The target is a WapI family immunity protein from Chitinimonas, or possibly one domain of it: MQIKVGTDYECVEITLLEKTPQWAIHEGDVRVSVSVRLQDFAGRYDAVWLEADALQAFVVDLRALEARRQGVATLRSMSPDEFVLTLRSRDTLGHLVAEVCLVRHQYSSGPAPWRTVVSGGFELEPGALADITEGVASL

The starting binder is a 69-residue helical minibinder: NEADRVFSDKKYEIFQAFKRGEFASPDDAADDYKEFLEEKKDEYGISQDNIDFFADLFLEVLRRYEARQ

A model of the two together, with the target as the first chain:
């Protein structure tokens, strides 16, 4: 299952890889692949964990954003500096933007890990939120 | 890719155990993760400095979670 935020040229794609069983204490936590494309810059990271309560809160905020066309919805990974996705109002006219930061610390034999980052933002089409919200709710 | 998955899965497992109260402190949970990384050190060619870095980073995550409770 995949969620696409944006277009082919400017997007964040979240692909479900694994889901914690419903009988577990933290049911509904997921591991996802996150793919970011910002025109000429792209990155993908397959070891992103999203907590069930963070997903639920994100859905609530997305529904409020859709209804009011004003506000902010932010999704953070379990390690909150690894993946951050923000959908927010840009202006008082109801235009929306997505902002994303995807970070990977890469193991090395040297004194410090490599830090690789893809981050940026793009405008959302007016009708985009409904499909995004449904996708996140279905994780 | 393999290392990323293995280490992320273990970090998640420990974080869930911490949320369940299975560790006395954030420090204890981060130490458990550190011991795991040390066990994998030679297999993945990871320096001790990197292990210390990732354990400290995880400790910060655990402390932020505890502060929100």
């Amino acid at each position: 299952m995949q969620i696409k935020v944006g277009t082919d040229y400017e997007c964040v794609e979240i692909t479900l890889l694994e889901k914690t069983p419903q009988w577990a204490i933290h049911e509904g936590d997921v591991r996802v692949s996150v793919s970011v494309r910002l025109q000429d810059f792209a990155g993908r990271y397959d070891a992103v964990w999203l907590e069930a309560d963070a997903l639920q809160a994100f859905v609530v905020d997305l529904r409020a954003l859709e209804a009011r066309r004003q506000g902010v919805a932010t999704l953070r990974s379990m390690s909150p500096d690894e993946f951050v996705l923000t959908l927010r109002s840009r202006d008082t006219l109801g235009h929306l933007v997505a902002e994303v930061c995807l970070v990977r610390h890469q193991y090395s034999s040297g004194p410090a890990p490599w830090r690789t980052v893809v981050s940026g933002g793009f405008e959302l089409e007016p009708g985009a939120l409904a499909d995004i919200t449904e996708g996140v709710a279905s994780l | 890719n393999e290392a990323d998955r293995v280490f992320s899965d273990k970090k998640y497992e420990i974080f869930q155990a911490f949320k369940r109260g299975e560790f006395a402190s954030p420090d204890d949970a981060a130490d458990d993760y550190k011991e795991f990384l040390e066990e994998k050190k030679d297999e993945y060619g990871i320096s001790q400095d990197n292990i210390d870095f990732f354990a400290d980073l995880f400790l910060e995550v655990l402390r932020r979670y505890e502060a929100r409770q």

The binder's first helix lies across target strand residues, including Asp29, Arg31 and Trp49, and reaches the loop at Met78. Its third helix and the preceding loop meet the target segment from His105 to Pro113. All structures and binding outcomes here are computed, not measured in the lab. Each trial alters the working design, the best binder so far.

## Trial 1: Gln16→Asn and Ser47→Phe

With these changes, the binder is likely poorer than the starting design. Gln16 hydrogen-bonds to target His26 and Asp29, while Ser47 pairs backbone to backbone with target Ser108. The variant has no reliable placement on the target. Asn may be too short or Phe too bulky, but their effects cannot be separated.

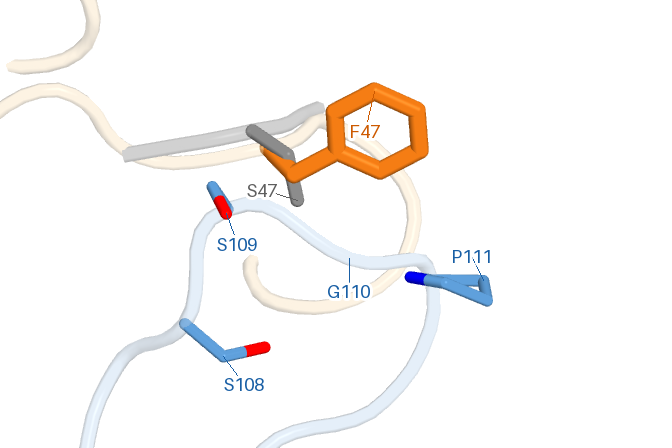
Ser47→Phe beside target Ser108 to Pro111, with the old side chain gray, the new one orange and target residues blue. Dashes in these pictures mark polar contacts in a single prediction; a bond that most other predictions lack is treated as absent in the text.

## Trial 2: Asp49→Glu

Here Asp49→Glu is examined, and predicted binding is about the same. Either acid rests against target Pro111, so the extra methylene seems to matter little. Binder Gly45 gains a backbone hydrogen bond to target Ser109, without evident benefit. Asp stays.

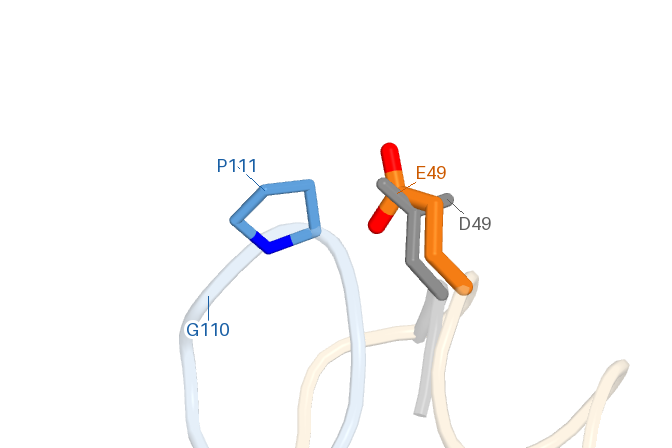
Asp49→Glu beside target Gly110 and Pro111.

## Trial 3: Tyr12→Gln

The Tyr12→Gln variant is predicted to be a weaker binder than the working design. Tyr12 hydrogen-bonds to target Thr20 and Asp29 and lies against Asp29, Trp49 and Met78. With Gln, the binding arrangement becomes uncertain. Gln can form hydrogen bonds, but probably cannot replace the packing of a flat ring.

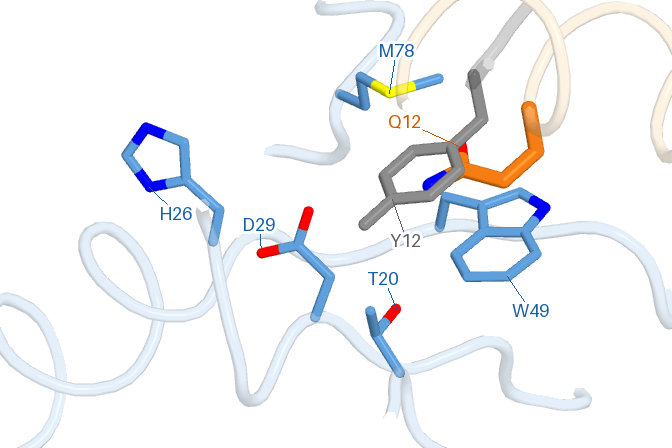
Tyr12→Gln among target Thr20, His26, Asp29, Trp49 and Met78.

## Trial 4: Lys19→Gln

Introducing Lys19→Gln is expected to make binding weaker. Lys19, on the first helix, touches target His26 and forms a salt bridge with Glu51. The variant cannot be placed with confidence, plausibly because neutral Gln gives up that charge pairing.

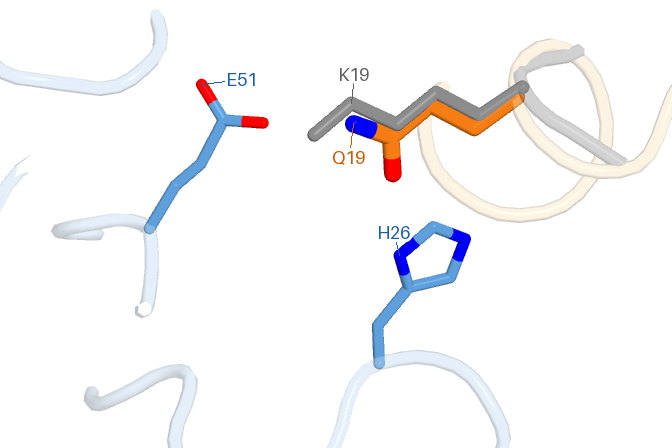
Lys19→Gln near target His26 and Glu51, with the variant overlaid on the earlier design's pose.

## Trial 5: Tyr12→His

The Tyr12→His variant is modelled as engaging the target far more strongly than the working design does. His keeps the hydrogen bond to target Asp29 and the packing with Asp29, Trp49 and Met78. The bond to Thr20 goes, as does one between binder Ser8 and target Trp49.

Lost contacts do not explain a gain. One inference is that a compact ring with a hydrogen-bond donor fits better than the longer Tyr, while supplying the flat surface Gln lacks. His12 enters the working design.

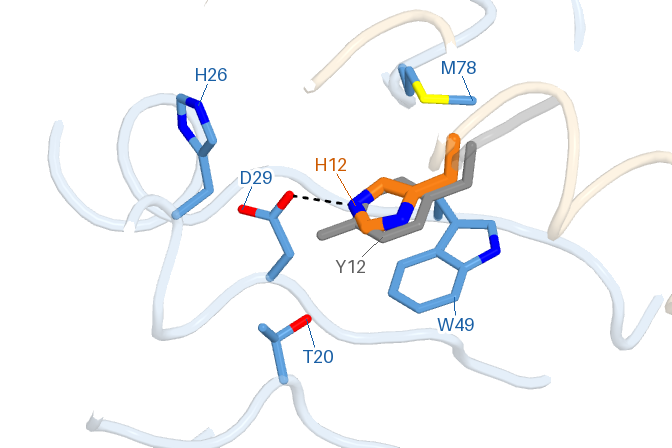
Tyr12→His among target Thr20, His26, Asp29, Trp49 and Met78.

## Trial 6: Lys11→Asn and Asp49→Leu

This pair likely gives a poorer binder. In the working design, Lys11 touches target Met78, hydrogen-bonds to Ser79 and forms a salt bridge with Glu82. Asn retains only the Met78 contact, while Leu still meets target Pro111. The lost polar contacts may matter, although Leu could also contribute.

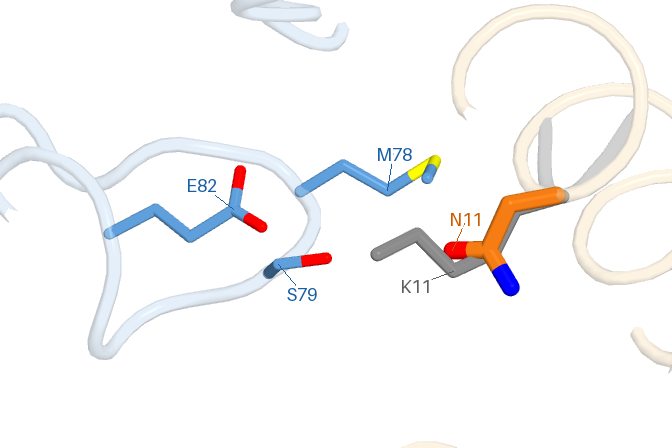
Lys11→Asn beside target Met78, Ser79 and Glu82.

## Trial 7: Asp9→Glu and Gln16→Trp

Predicted binding is diminished by these changes. Binder Asp9 now forms a salt bridge with target Arg31 and a hydrogen bond with Trp49. Glu loses these yet remains near the like charge of target Glu18. Trp16 gives up Gln's hydrogen bond to target Asp29 and only grazes His26. Binder Ser8 regains its bond to target Trp49, apparently too little to compensate.

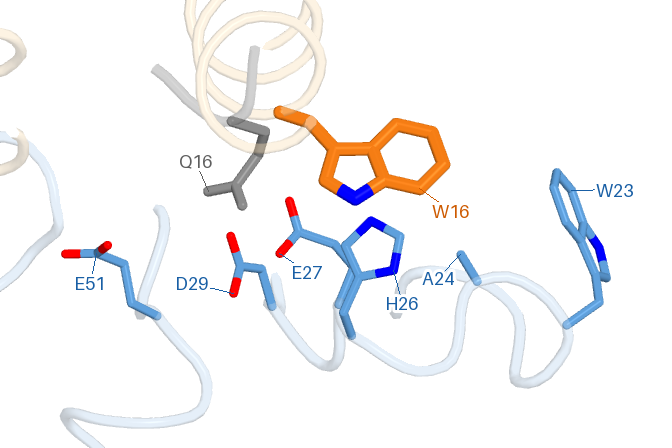
Gln16→Trp near target Trp23, Ala24, His26, Glu27, Asp29 and Glu51.

## Trial 8: Lys11→Tyr and Asp49→Trp

This variant is predicted to be a much weaker binder. Tyr11 lies against target Met78 and Ser79 but lacks Lys's hydrogen bond and salt bridge. The binder's new Trp still touches only target Pro111, and binder Phe15 loses contact with target Glu51. Either large ring may be a poor fit.

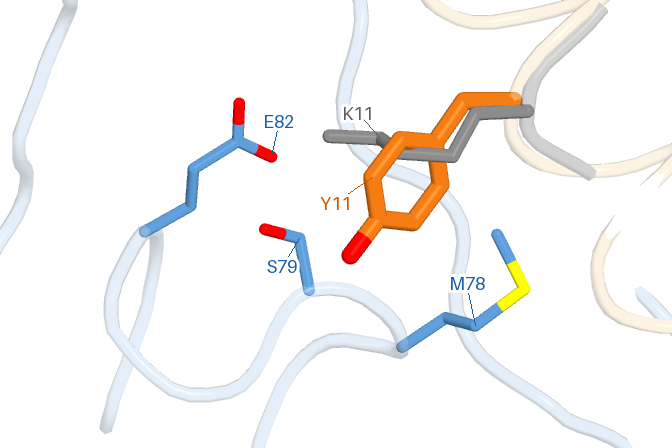
Lys11→Tyr beside target Met78, Ser79 and Glu82.

## Trial 9: Asp49→Glu

Adding Asp49→Glu, now alongside His12, should make little difference to predicted binding. The contact with target Pro111 persists, and binder Tyr33 gains a hydrogen bond to target Tyr107. The acids again look interchangeable, and Asp stays.

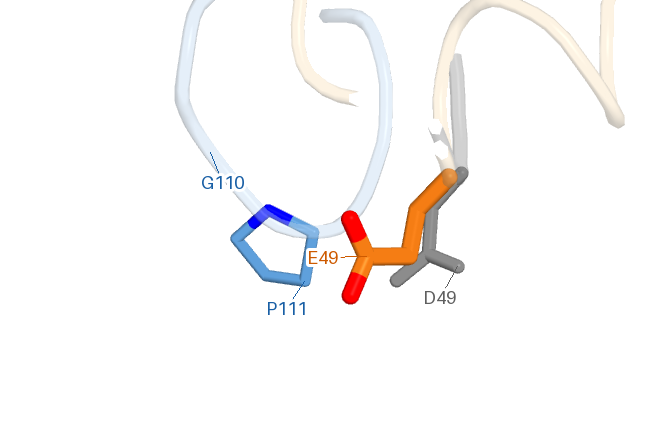
Asp49→Glu next to target Gly110 and Pro111.

## Trial 10: Asn1→Ser

The Asn1→Ser variant is modelled as engaging the target about as strongly as the working design does. Either residue, at the binder's very tip, merely brushes target Arg104, so there is probably little to gain or lose. Asn stays.

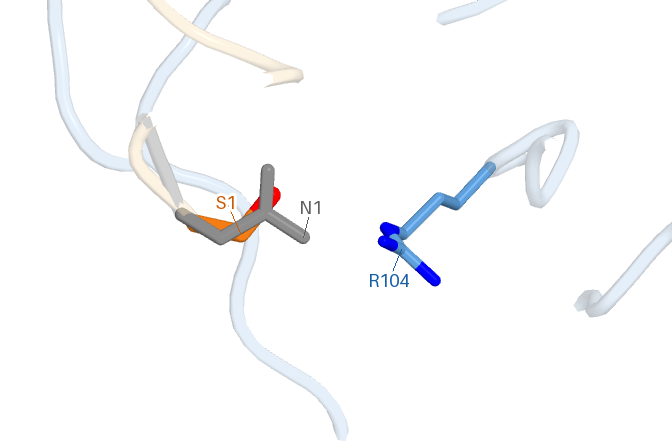
Asn1→Ser near target Arg104.

## Trial 11: His12→Phe and Phe54→Met

Together these changes likely make a poorer binder. Phe12 still packs against target Asp29 and Trp49, but cannot hydrogen-bond to Asp29 and loses Met78. Met54, on the third helix, keeps Phe's contacts with target His105, Tyr107 and Pro113. Other contacts shift in both directions. The result fits a need for a polar ring at position 12, though Met54 may share responsibility.

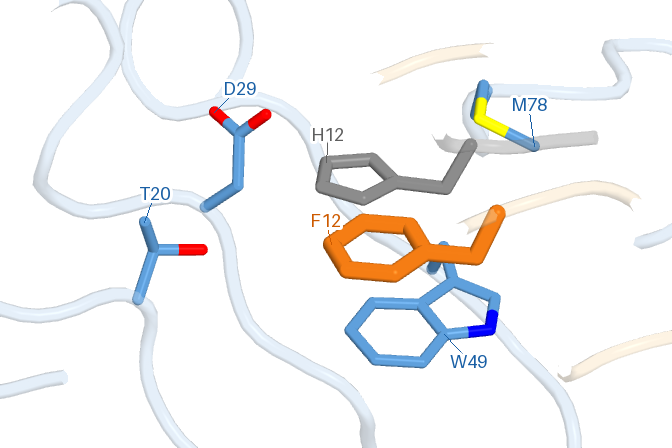
His12→Phe among target Thr20, Asp29, Trp49 and Met78.

## Trial 12: Asp9→Glu and Lys11→Arg

This combination reduces predicted binding. Glu9 again loses the links to target Arg31 and Trp49. Arg11 preserves the salt bridge with target Glu82, but trades Met78 and Ser79 for a hydrogen bond to Tyr107. Both changes conserve charge, which suggests that side-chain length and shape also count.

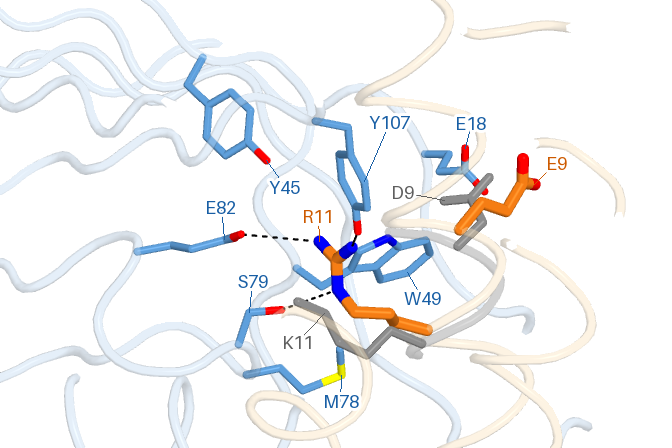
Lys11→Arg and Asp9→Glu near target Glu18, Tyr45, Trp49, Met78, Ser79, Glu82 and Tyr107.

## Trial 13: Ile46→Val and Phe54→His

This variant is predicted to be a stronger binder. Val46, in the loop, touches target Tyr107 as Ile does. His54 stays against target His105 and Tyr107, leaves Pro113, and adds a hydrogen bond to the backbone of Gln106, which Phe's ring cannot make.

Binder Tyr33 and Leu37 also engage target Tyr107, and binder Leu57 meets target His105, while binder Lys11 lets go of target Met78 and Ser79. The smaller side chains may allow closer seating around Tyr107, though neither can be credited alone. Both enter the working design.

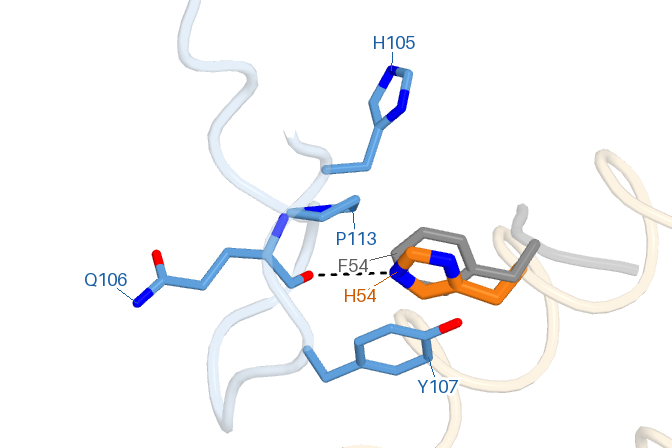
Phe54→His among target His105, Gln106, Tyr107 and Pro113.

## Trial 14: Val46→Met and Phe53→Leu

These changes are expected to weaken binding. Met46 still touches target Tyr107, but Leu53 keeps only target Pro113, losing Phe's contact with His105. Binder Ser47 also loses its backbone pairing with target Ser108 and its packing against Ser109. Either change might unsettle the fit along this loop.

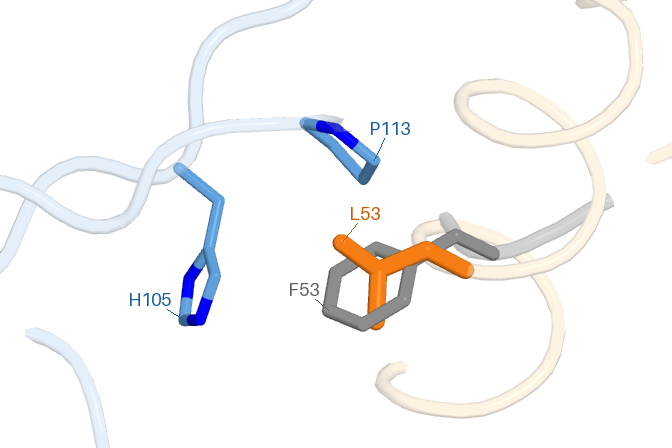
Phe53→Leu beside target His105 and Pro113.

## Trial 15: Ser8→Ala

The Ser8→Ala variant is modelled as engaging the target more strongly. Ser8 touches target Ala47 and hydrogen-bonds to its backbone, whereas Ala keeps only the packing. Farther away, binder His54 gains a hydrogen bond to target Tyr107. Ala favors helices and avoids the cost of burying a hydroxyl, which may outweigh the lost bond. Ala8 enters the working design.

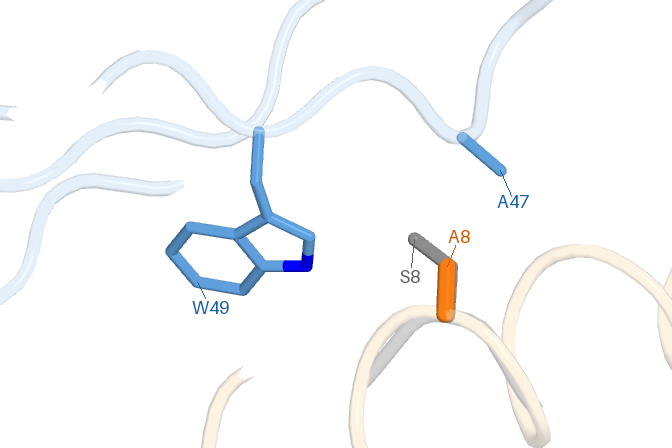
Ser8→Ala beside target Ala47 and Trp49.

## Trial 16: Ala8→Tyr

With Ala8→Tyr, the binder is likely far poorer. Tyr reaches beyond target Ala47 to Tyr45, Glu82 and Tyr107, and hydrogen-bonds to Glu82. These added contacts do not account for the decline. Possibly the helix sits so close to the target here that a large ring strains the fit.

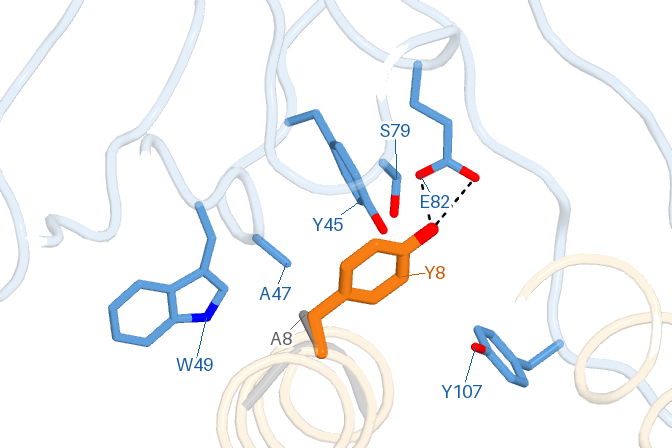
Ala8→Tyr among target Tyr45, Ala47, Trp49, Ser79, Glu82 and Tyr107.

## Trial 17: Leu37→Gly and Asn50→Ser

Predicted binding is greatly diminished by this pair. Gly37 loses Leu's packing against target Tyr107 and may also destabilize the second helix. Asn50 hydrogen-bonds to the backbone of target Ser108 and Gly110 and touches Pro113, while the shorter Ser retains only the Ser108 bond. Both changes remove support from the same target loop, and either could drive the decline.

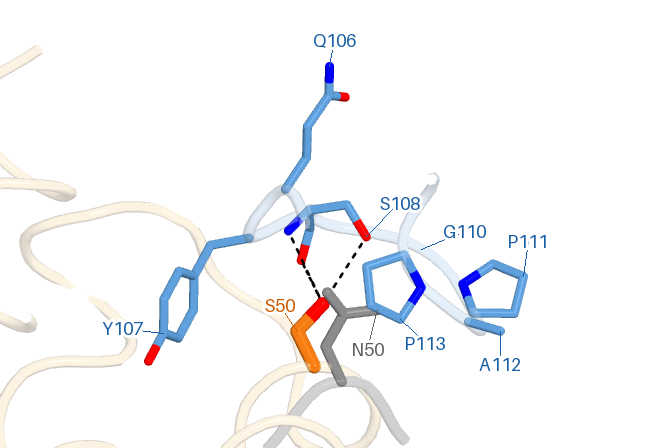
Asn50→Ser beside target Gln106, Tyr107, Ser108 and Gly110 to Pro113.

## The resulting design

The best design overall comes from trial 15 and carries Ser8→Ala, Tyr12→His, Ile46→Val and Phe54→His. It is predicted to bind far better than the starting design, with a confidently modelled interface.

Its sequence is: NEADRVFADKKHEIFQAFKRGEFASPDDAADDYKEFLEEKKDEYGVSQDNIDFHADLFLEVLRRYEARQ

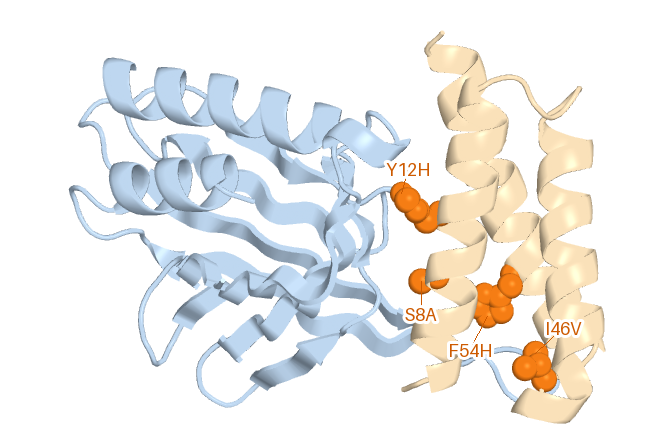
The whole final complex, with the target pale blue, the binder pale orange and side chains that differ from the start as orange spheres.

## What the target wants

On the binder's first helix, the predictions favor a compact polar ring, His, at position 12, bonding to target Asp29 and packing with Trp49 and Met78. They favor small, nonpolar Ala at 8, facing target Ala47, and a positive Lys at 19, opposite target Glu51. Asp9 and Gln16 also appear worth keeping for their polar contacts, though they are only altered in pairs.

Along the target's His105 to Pro113 segment, the predictions favor binder Val46 with His54, and retaining Leu37 against target Tyr107 and Phe53 against target His105. Binder Ser47 and Asn50 supply hydrogen bonds to the loop's backbone. All this evidence comes from paired changes. Binder position 49 accepts either acid, and position 1 accepts Asn or Ser.

The predictions argue against bulk at position 8, losing the ring at 12 or the charge at 19, and stripping contacts from the target's Tyr107 loop. More tentatively, they disfavor Glu at 9 and large aromatics at 11, 16, 47 and 49. Overall, they favor side chains that fit closely over those that simply reach more of the target.